An antibody Fv against an SCP2 sterol-binding domain

The surface covered by the antibody was made of helices and connecting loops, with charged, polar and nonpolar side chains lying close together. It belonged to an SCP2 sterol-binding domain-containing protein from Actinomycetes. All structures and effects described here came from computation, not experiment.

Target sequence: MTTKPAADEMFRFIGSTFEAARSDEAILAKMKGLQGTMKVITTDPDGVLIIDMATQEAREGSAEEEADATLRMSTTAANLFWQGELNLLASMTRGLVRVQGKKSLIVRVLPIATKLFPLYVQTVTDAGREDLLVEKPSPASA

Starting antibody: VH: QVQLVQSGAEVKKPGASVKVSCETSGYTSFDDYISWVRQAPGHGLEWMGWIDLYDGNTNYAQKLQGRVTMTTDTSTSTAYMELRSLRSDDTAVYYCARNMNGINADAYWGQGTLVTVSS VL: DIQMTQSPSSVSASVGDRVTITCRASQGIDYQLAWFQHKPGKAPKLLIYAAINLQSGVPSRFSGSGSGTDFTLTISSLQPEDFATYYCQQSYIPPYTFGQGTRLEIK

Backbone model:
Amino acid sequence: MTTKPAADEMFRFIGSTFEAARSDEAILAKMKGLQGTMKVITTDPDGVLIIDMATQEAREGSAEEEADATLRMSTTAANLFWQGELNLLASMTRGLVRVQGKKSLIVRVLPIATKLFPLYVQTVTDAGREDLLVEKPSPASA
Amino acid sequence: QVQLVQSGAEVKKPGASVKVSCETSGYTSFDDYISWVRQAPGHGLEWMGWIDLYDGNTNYAQKLQGRVTMTTDTSTSTAYMELRSLRSDDTAVYYCARNMNGINADAYWGQGTLVTVSS
Amino acid sequence: DIQMTQSPSSVSASVGDRVTITCRASQGIDYQLAWFQHKPGKAPKLLIYAAINLQSGVPSRFSGSGSGTDFTLTISSLQPEDFATYYCQQSYIPPYTFGQGTRLEIK
């Protein structure tokens, strides 16, 4: 049904997304003043990502690292989320995304994450991995 | 950019059925759904149910179970809500609303459809 | 079903006043609560989603707070266009129930 990225691809795509966000004055202004770290643990394939809201950086981490909030989801779900194709709060209720720690941090950054979705899509496109993107219906078929 | 345009007002007799349409624009994604909400005169908003635009699964308010059917037609990007066995207390403005990815709330609403049930 | 109880049922206020409306869920719903403004003849308008996030295009005088079972919508300085009925809605577990509404009237 869906293609999924390798673990190192997820690190690169999300890392490049934050790099692009730091170069965009309007998006960077919305991230200004945020604090805290989020740990995203993905499965199938397995990976660990640390996102630092104060520096607006994403890096590979370890599962044992401390963070203010920890999110657990499949790699497929992470790829869908970053395209804007996964309702995060509904997925938390359905158990597709599990959260520990400061849930308020996740909720506060959610509107900012939606500004990053186009940057993620561009990063994936630039990497030649359009096979990872959800196809949108054409205007005639919508 | 996301727009929901509903069918026009209807007048029905008790015992009849009504089918309200809701044409949506823009993309349909895995977690998009259409909610239906109504408001009777002098009352608050009442959630009726939703339909998942991806797989067609529905969830209806229990008090309406058995009388309501929600469907979609993907070729026309239109959602439908049919309410059967109408009673006078079904007189209300009926809204469709769309939840878009990135938020867990009905962000975009149709203009509303008045359904009047009278003998 | 999760019951959503709003307080007060109505409030009279003047332009410039600070108004607080509360919503209580019958069980924990984390942050899965939205606030809507509804005026006669218009569709409801989303103000706050996920309990604390301001919807795009909504004035900053509106704010939401709370989590779990107790939630608050605050209007910091009322404007003439804010007189309306306000609803909370939970999106934690279907049916996605609304509160009964709070009517905000001009004094």

Residues are numbered sequentially along each chain, not by an antibody convention. At the start, the heavy-chain loops lay mainly against target residues Gly84 to Asn87, while the light chain covered Leu89, Thr93 and the helical stretch from Lys103 to Pro111. Each mutant was made from, and compared with, the best design so far, called the current lead.

Modelling heavy-chain N101R suggested essentially unchanged binding. In CDR-H3, Asn101 had hydrogen-bonded to the backbone of target Gly84 and to Asn87, and rested against Glu85 and Leu86. Arginine instead lay against Gly84 and Phe117, close to the like charge of target Lys136. New packing may have offset the lost bonds, and the starting design remained the lead.

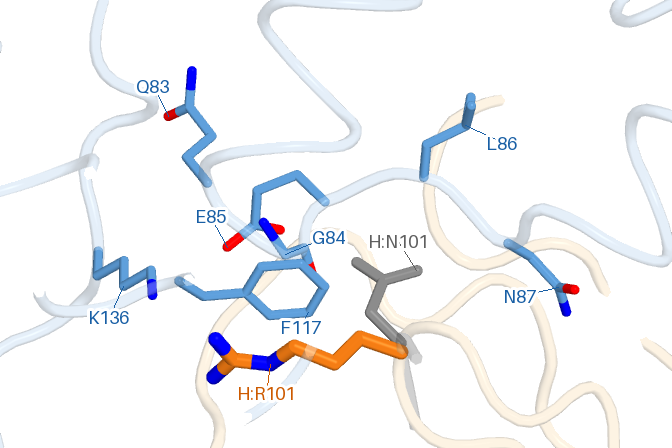
Heavy-chain N101R near target Gly84, Glu85, Phe117 and Lys136, with the old side chain gray, the new one orange and target residues blue. In every panel, a dashed line is a polar contact in that particular model; the text counts only contacts that most of the models share.

For heavy-chain N101S with light-chain I52V, the predicted binding outlook was negative. Both changes shortened contacting side chains: Asn101 at the target loop, and Ile52 of CDR-L2 against target Val107 and Arg108. The mutant could not be placed reliably, so neither change could be singled out.

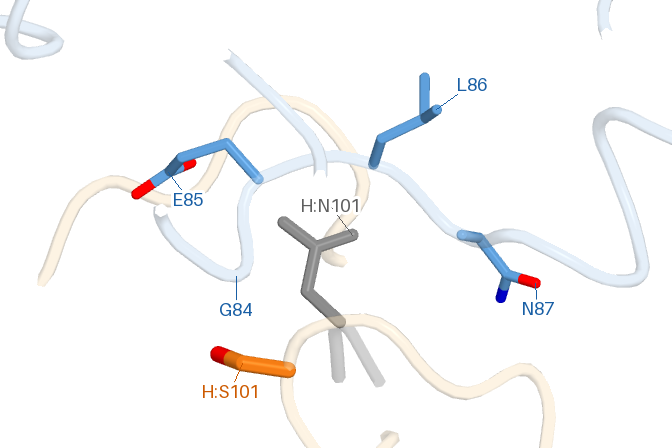
Heavy-chain N101S with target Gly84, Glu85, Leu86 and Asn87.

Heavy-chain T28I with D31T, both in CDR-H1, seemed in the model to help binding. Asp31 had only grazed target Glu85, whereas threonine settled against Glu85, Leu86 and Asn87, and the backbone of heavy-chain Phe30 gained a hydrogen bond to Glu85. Thr28 had made no steady contact, and isoleucine merely brushed target Pro137. Removing a negative charge beside Glu85 was a plausible benefit, though the changes were not tested apart. This mutant became the current lead.

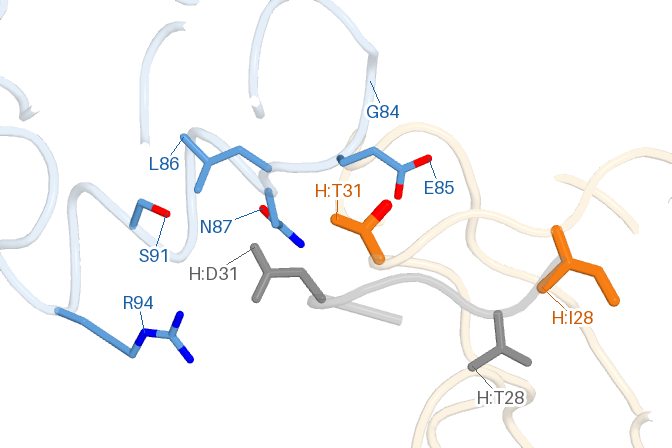
Heavy-chain D31T and T28I with target Glu85, Leu86 and Asn87.

Relative to the current lead, heavy-chain F30L with I103F made the predicted interaction much stronger. Leu30 kept the backbone bond and packing at target Glu85 and also reached Val134. In CDR-H3, Ile103 had scarcely met target Leu89 and Thr114, but phenylalanine lay against Leu110 and Pro111. Both changes added nonpolar contact, so either could have contributed, and both were carried forward.

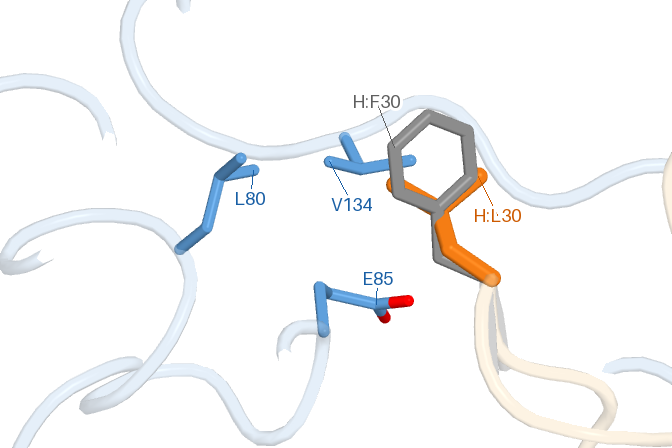
Heavy-chain F30L with target Leu80, Glu85 and Val134.

For the heavy-chain T31R mutant, computed binding showed a large loss. Arginine bonded to the backbone of target Glu85 and still lay against that residue, but formed no salt bridge and gave up threonine's contacts with Leu86 and Asn87. Heavy-chain Ser29 gained a bond to Glu85 while Leu30 lost its packing there. A compact, neutral residue apparently fitted best.

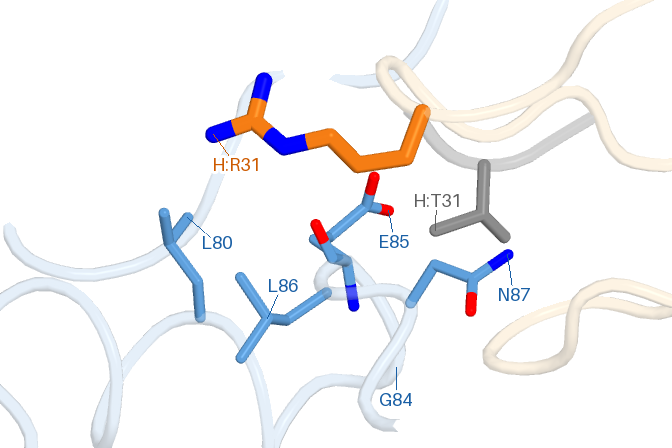
Heavy-chain T31R with target Gly84, Glu85, Leu86 and Asn87.

Modelling light-chain D30L suggested much poorer binding. Asp30 of CDR-L1 had formed a salt bridge with target Lys103, which leucine could not supply. No dependable pose emerged, so the missing charge pair was only the likely cause.

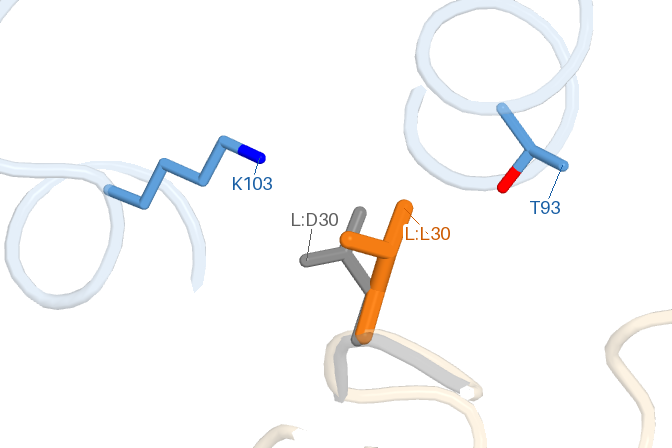
Light-chain D30L, laid onto the earlier design's pose, with target Thr93 and Lys103.

The predicted outlook for heavy-chain Y54F with F103Y was strongly negative. Without its hydroxyl, residue 54 of CDR-H2 stayed against target Pro137 but lost its bond to the Glu135 backbone. With an added hydroxyl, residue 103 left target Leu110 and Pro111 and found no steady partner, perhaps because that patch was nonpolar. Heavy-chain Asn101 gained contacts with target Gly84, evidently too little to compensate.

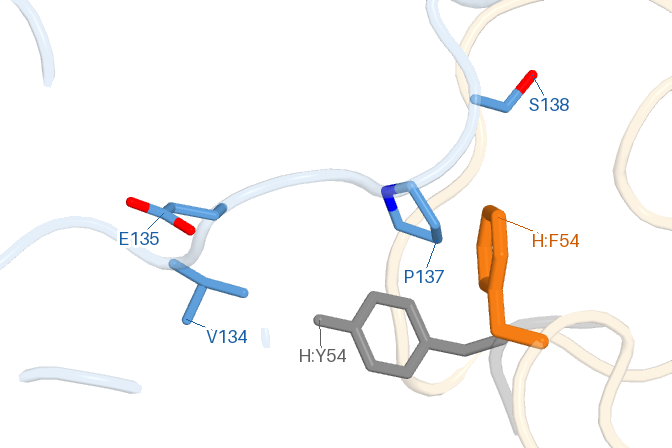
Heavy-chain Y54F with target Val134, Glu135 and Pro137.

Light-chain Y31E appeared to hurt modelled binding badly. The CDR-L1 tyrosine had lain across target Ser104 and Val107, and the glutamate mutant had no trustworthy placement. A flexible, charged side chain was probably a poor substitute for a broad ring on this helix.

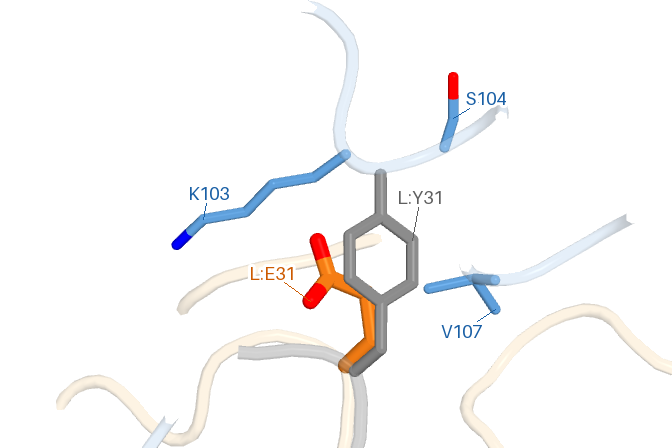
Light-chain Y31E, laid onto the earlier design's pose, with target Lys103, Ser104 and Val107.

Heavy-chain N101R, now made in the current lead, strengthened the predicted interaction. In this background Asn101 had only skimmed target Gly84 and Phe117. Arginine lay against Gly84, bonded to the Gln83 and Gly84 backbones, and formed a salt bridge with Glu85. Heavy-chain Tyr27 gained packing on target Glu85 and Glu135, and light-chain Gln32 bonded to the Leu89 backbone, although heavy-chain Tyr54 and Phe103 lost their packing on Pro137 and Pro111, respectively. The intervening changes had presumably left arginine better placed, with less to lose by replacing asparagine. The change was kept.

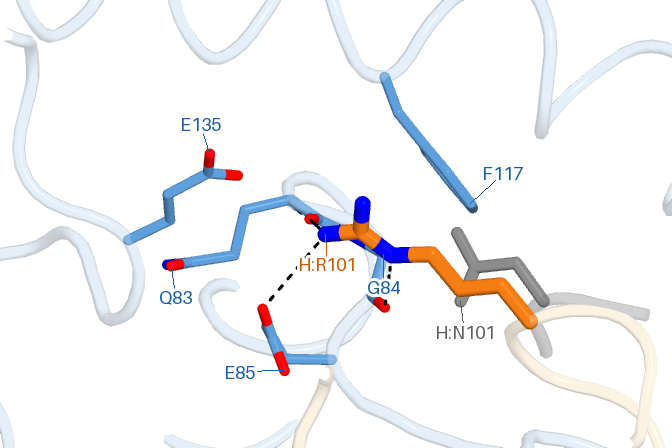
Heavy-chain N101R with target Gln83, Gly84, Glu85 and Phe117.

With heavy-chain G102D, computed binding fell far below the current lead. Glycine had sat lightly against target Leu86 to Leu88. Aspartate added packing on Gly84 and Phe117 and a bond to the Leu86 backbone. However, heavy-chain Tyr27 traded its packing on Glu85 and Glu135 for contacts with Lys136, and light-chain Gln32 lost its backbone bond. Fitting an acidic side chain here may have disturbed the wider interface.

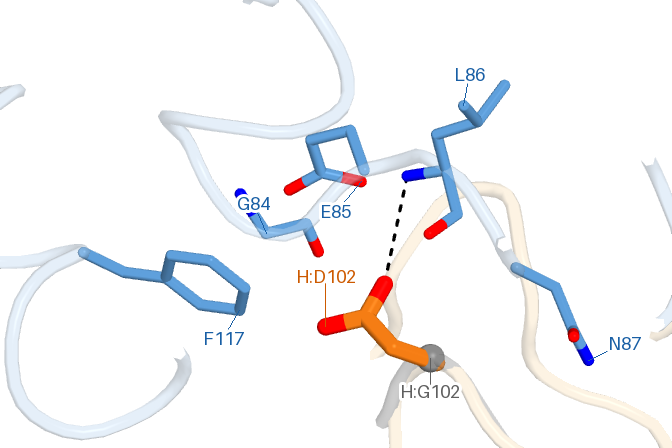
Heavy-chain G102D with target Gly84, Leu86, Asn87 and Phe117.

Modelling heavy-chain S29G suggested about the same binding. Serine had been marginally in touch with target Gly84 and Glu85, and glycine with Glu85 alone. Little seemed to depend on this side chain, and the lead was retained.

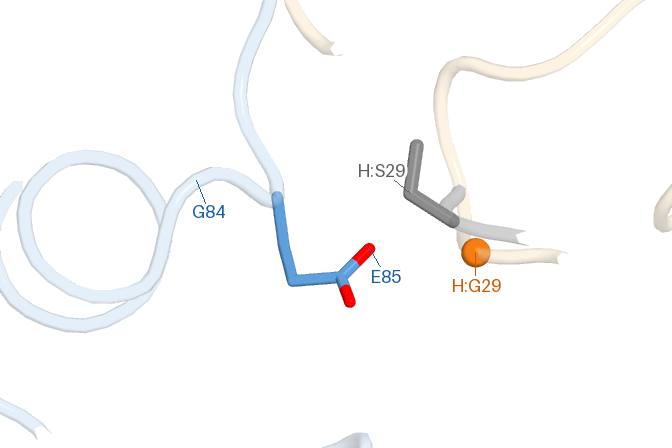
Heavy-chain S29G with target Gly84 and Glu85.

For light-chain Q32D, the computed outlook was sharply negative. Glutamine had packed against target Leu89 and bonded to both its backbone and Thr93. Aspartate, shorter and unable to donate a hydrogen bond, kept only the Thr93 bond. Heavy-chain Tyr27 also lost its packing on target Glu85.

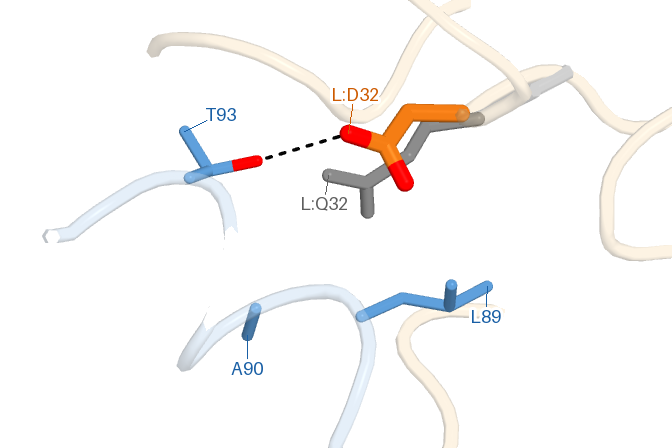
Light-chain Q32D with target Leu89, Ala90 and Thr93.

Heavy-chain N104T seemed not to matter for predicted binding. Threonine preserved the hydrogen bond from this CDR-H3 position to target Asn87, and the lead kept its asparagine. Light-chain Gln32 again lost its bond to the Leu89 backbone, so that bond alone probably did not explain the preceding losses.

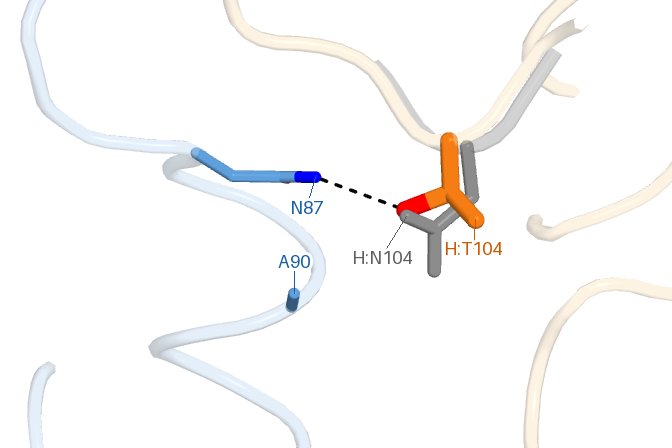
Heavy-chain N104T with target Asn87 and Ala90.

Relative to the current lead, heavy-chain R101Y with light-chain Y49L made the predicted interaction much weaker. Tyr101 bonded to the target Gln83 backbone and lay against Gly84 and Phe117, but lacked the Gly84 bond and the Glu85 salt bridge. Framework Tyr49 had packed on target Pro111, which leucine hardly reached. Heavy-chain Phe103 regained Pro111, while the Tyr27 packing and light-chain Gln32 backbone bond disappeared. Either change could have been responsible.

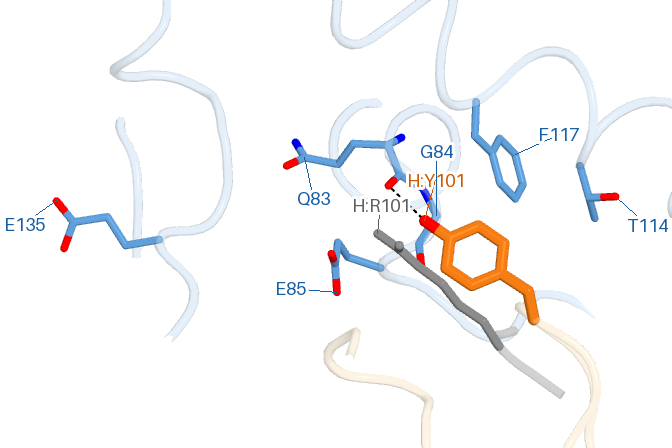
Heavy-chain R101Y with target Gln83, Gly84, Glu85 and Phe117.

The light-chain Y31D mutant showed a large loss in computed binding. Tyrosine by now covered target Lys103 as well as Ser104 and Val107, and aspartate, like glutamate, gave no reliable pose. The nearby lysine apparently did not make an acid an adequate replacement for the ring.

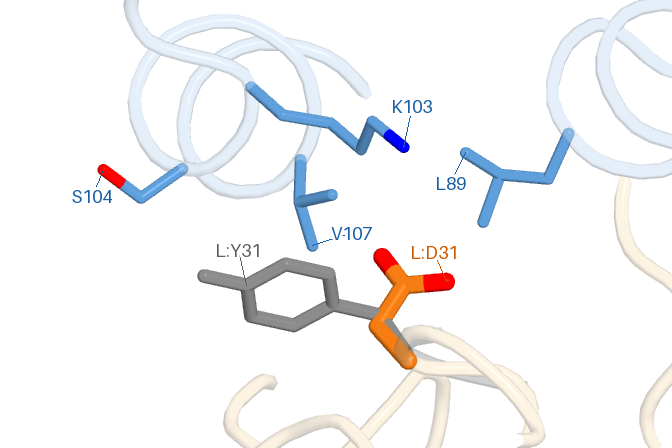
Light-chain Y31D, laid onto the earlier design's pose, with target Lys103, Ser104 and Val107.

Modelling light-chain A50N with N53Y suggested far poorer binding. In CDR-L2, Ala50 had just reached target Leu89 and Val107, while Asn53 had bonded to the Val107 backbone and rested on Pro111. Both replacements were larger and may have crowded the helix, but the pose was too uncertain to tell.

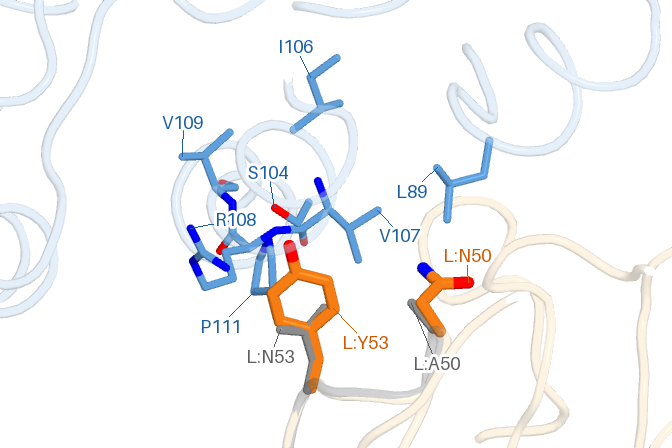
Light-chain N53Y and A50N, laid onto the earlier design's pose, with target Leu89, Val107, Arg108 and Pro111.

The best design carried heavy-chain T28I, F30L, D31T, N101R and I103F, with the light chain unchanged. Its interface was modelled with confidence, and it was predicted to bind far better than the starting antibody.

Final antibody: VH: QVQLVQSGAEVKKPGASVKVSCETSGYISLTDYISWVRQAPGHGLEWMGWIDLYDGNTNYAQKLQGRVTMTTDTSTSTAYMELRSLRSDDTAVYYCARNMRGFNADAYWGQGTLVTVSS VL: DIQMTQSPSSVSASVGDRVTITCRASQGIDYQLAWFQHKPGKAPKLLIYAAINLQSGVPSRFSGSGSGTDFTLTISSLQPEDFATYYCQQSYIPPYTFGQGTRLEIK

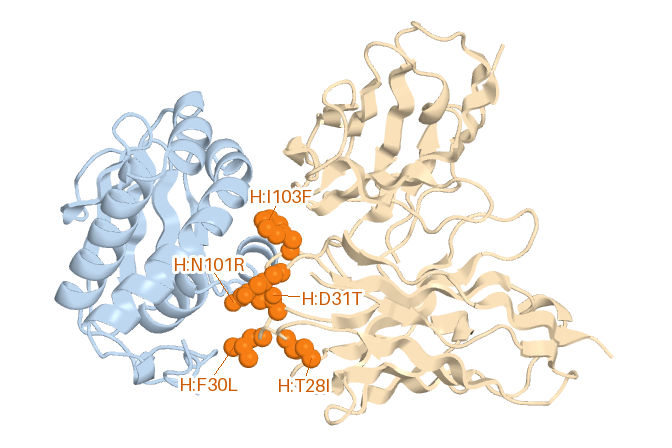
The final complex, with the target pale blue, the antibody pale orange and the changed side chains as orange spheres.

The predictions favored a heavy chain gathered around the target's Glu85 loop: Tyr27 and the backbone of residue 30 as hydrogen-bond partners, compact neutral threonine at 31, glycine at 102, and asparagine or threonine at 104 for target Asn87. Arginine at 101 paid off only in the background where it paired with Glu85. Leu30 and Phe103, introduced together, supplied nonpolar contact with target Val134 and with Leu110 and Thr114, respectively.

In the light chain, the predictions favored an acid at 30 for target Lys103, an aromatic ring at 31 over Ser104 and Val107, and glutamine at 32 for Leu89 and Thr93. Tyr49, Ile52 and Asn53 also lined the target helix, though they were changed only in pairs of edits. They argued against aspartate or arginine at heavy-chain 31, and against acids at heavy-chain 102 and light-chain 31 and 32. A charge appeared useful where it reached an opposite charge without displacing the packing around it.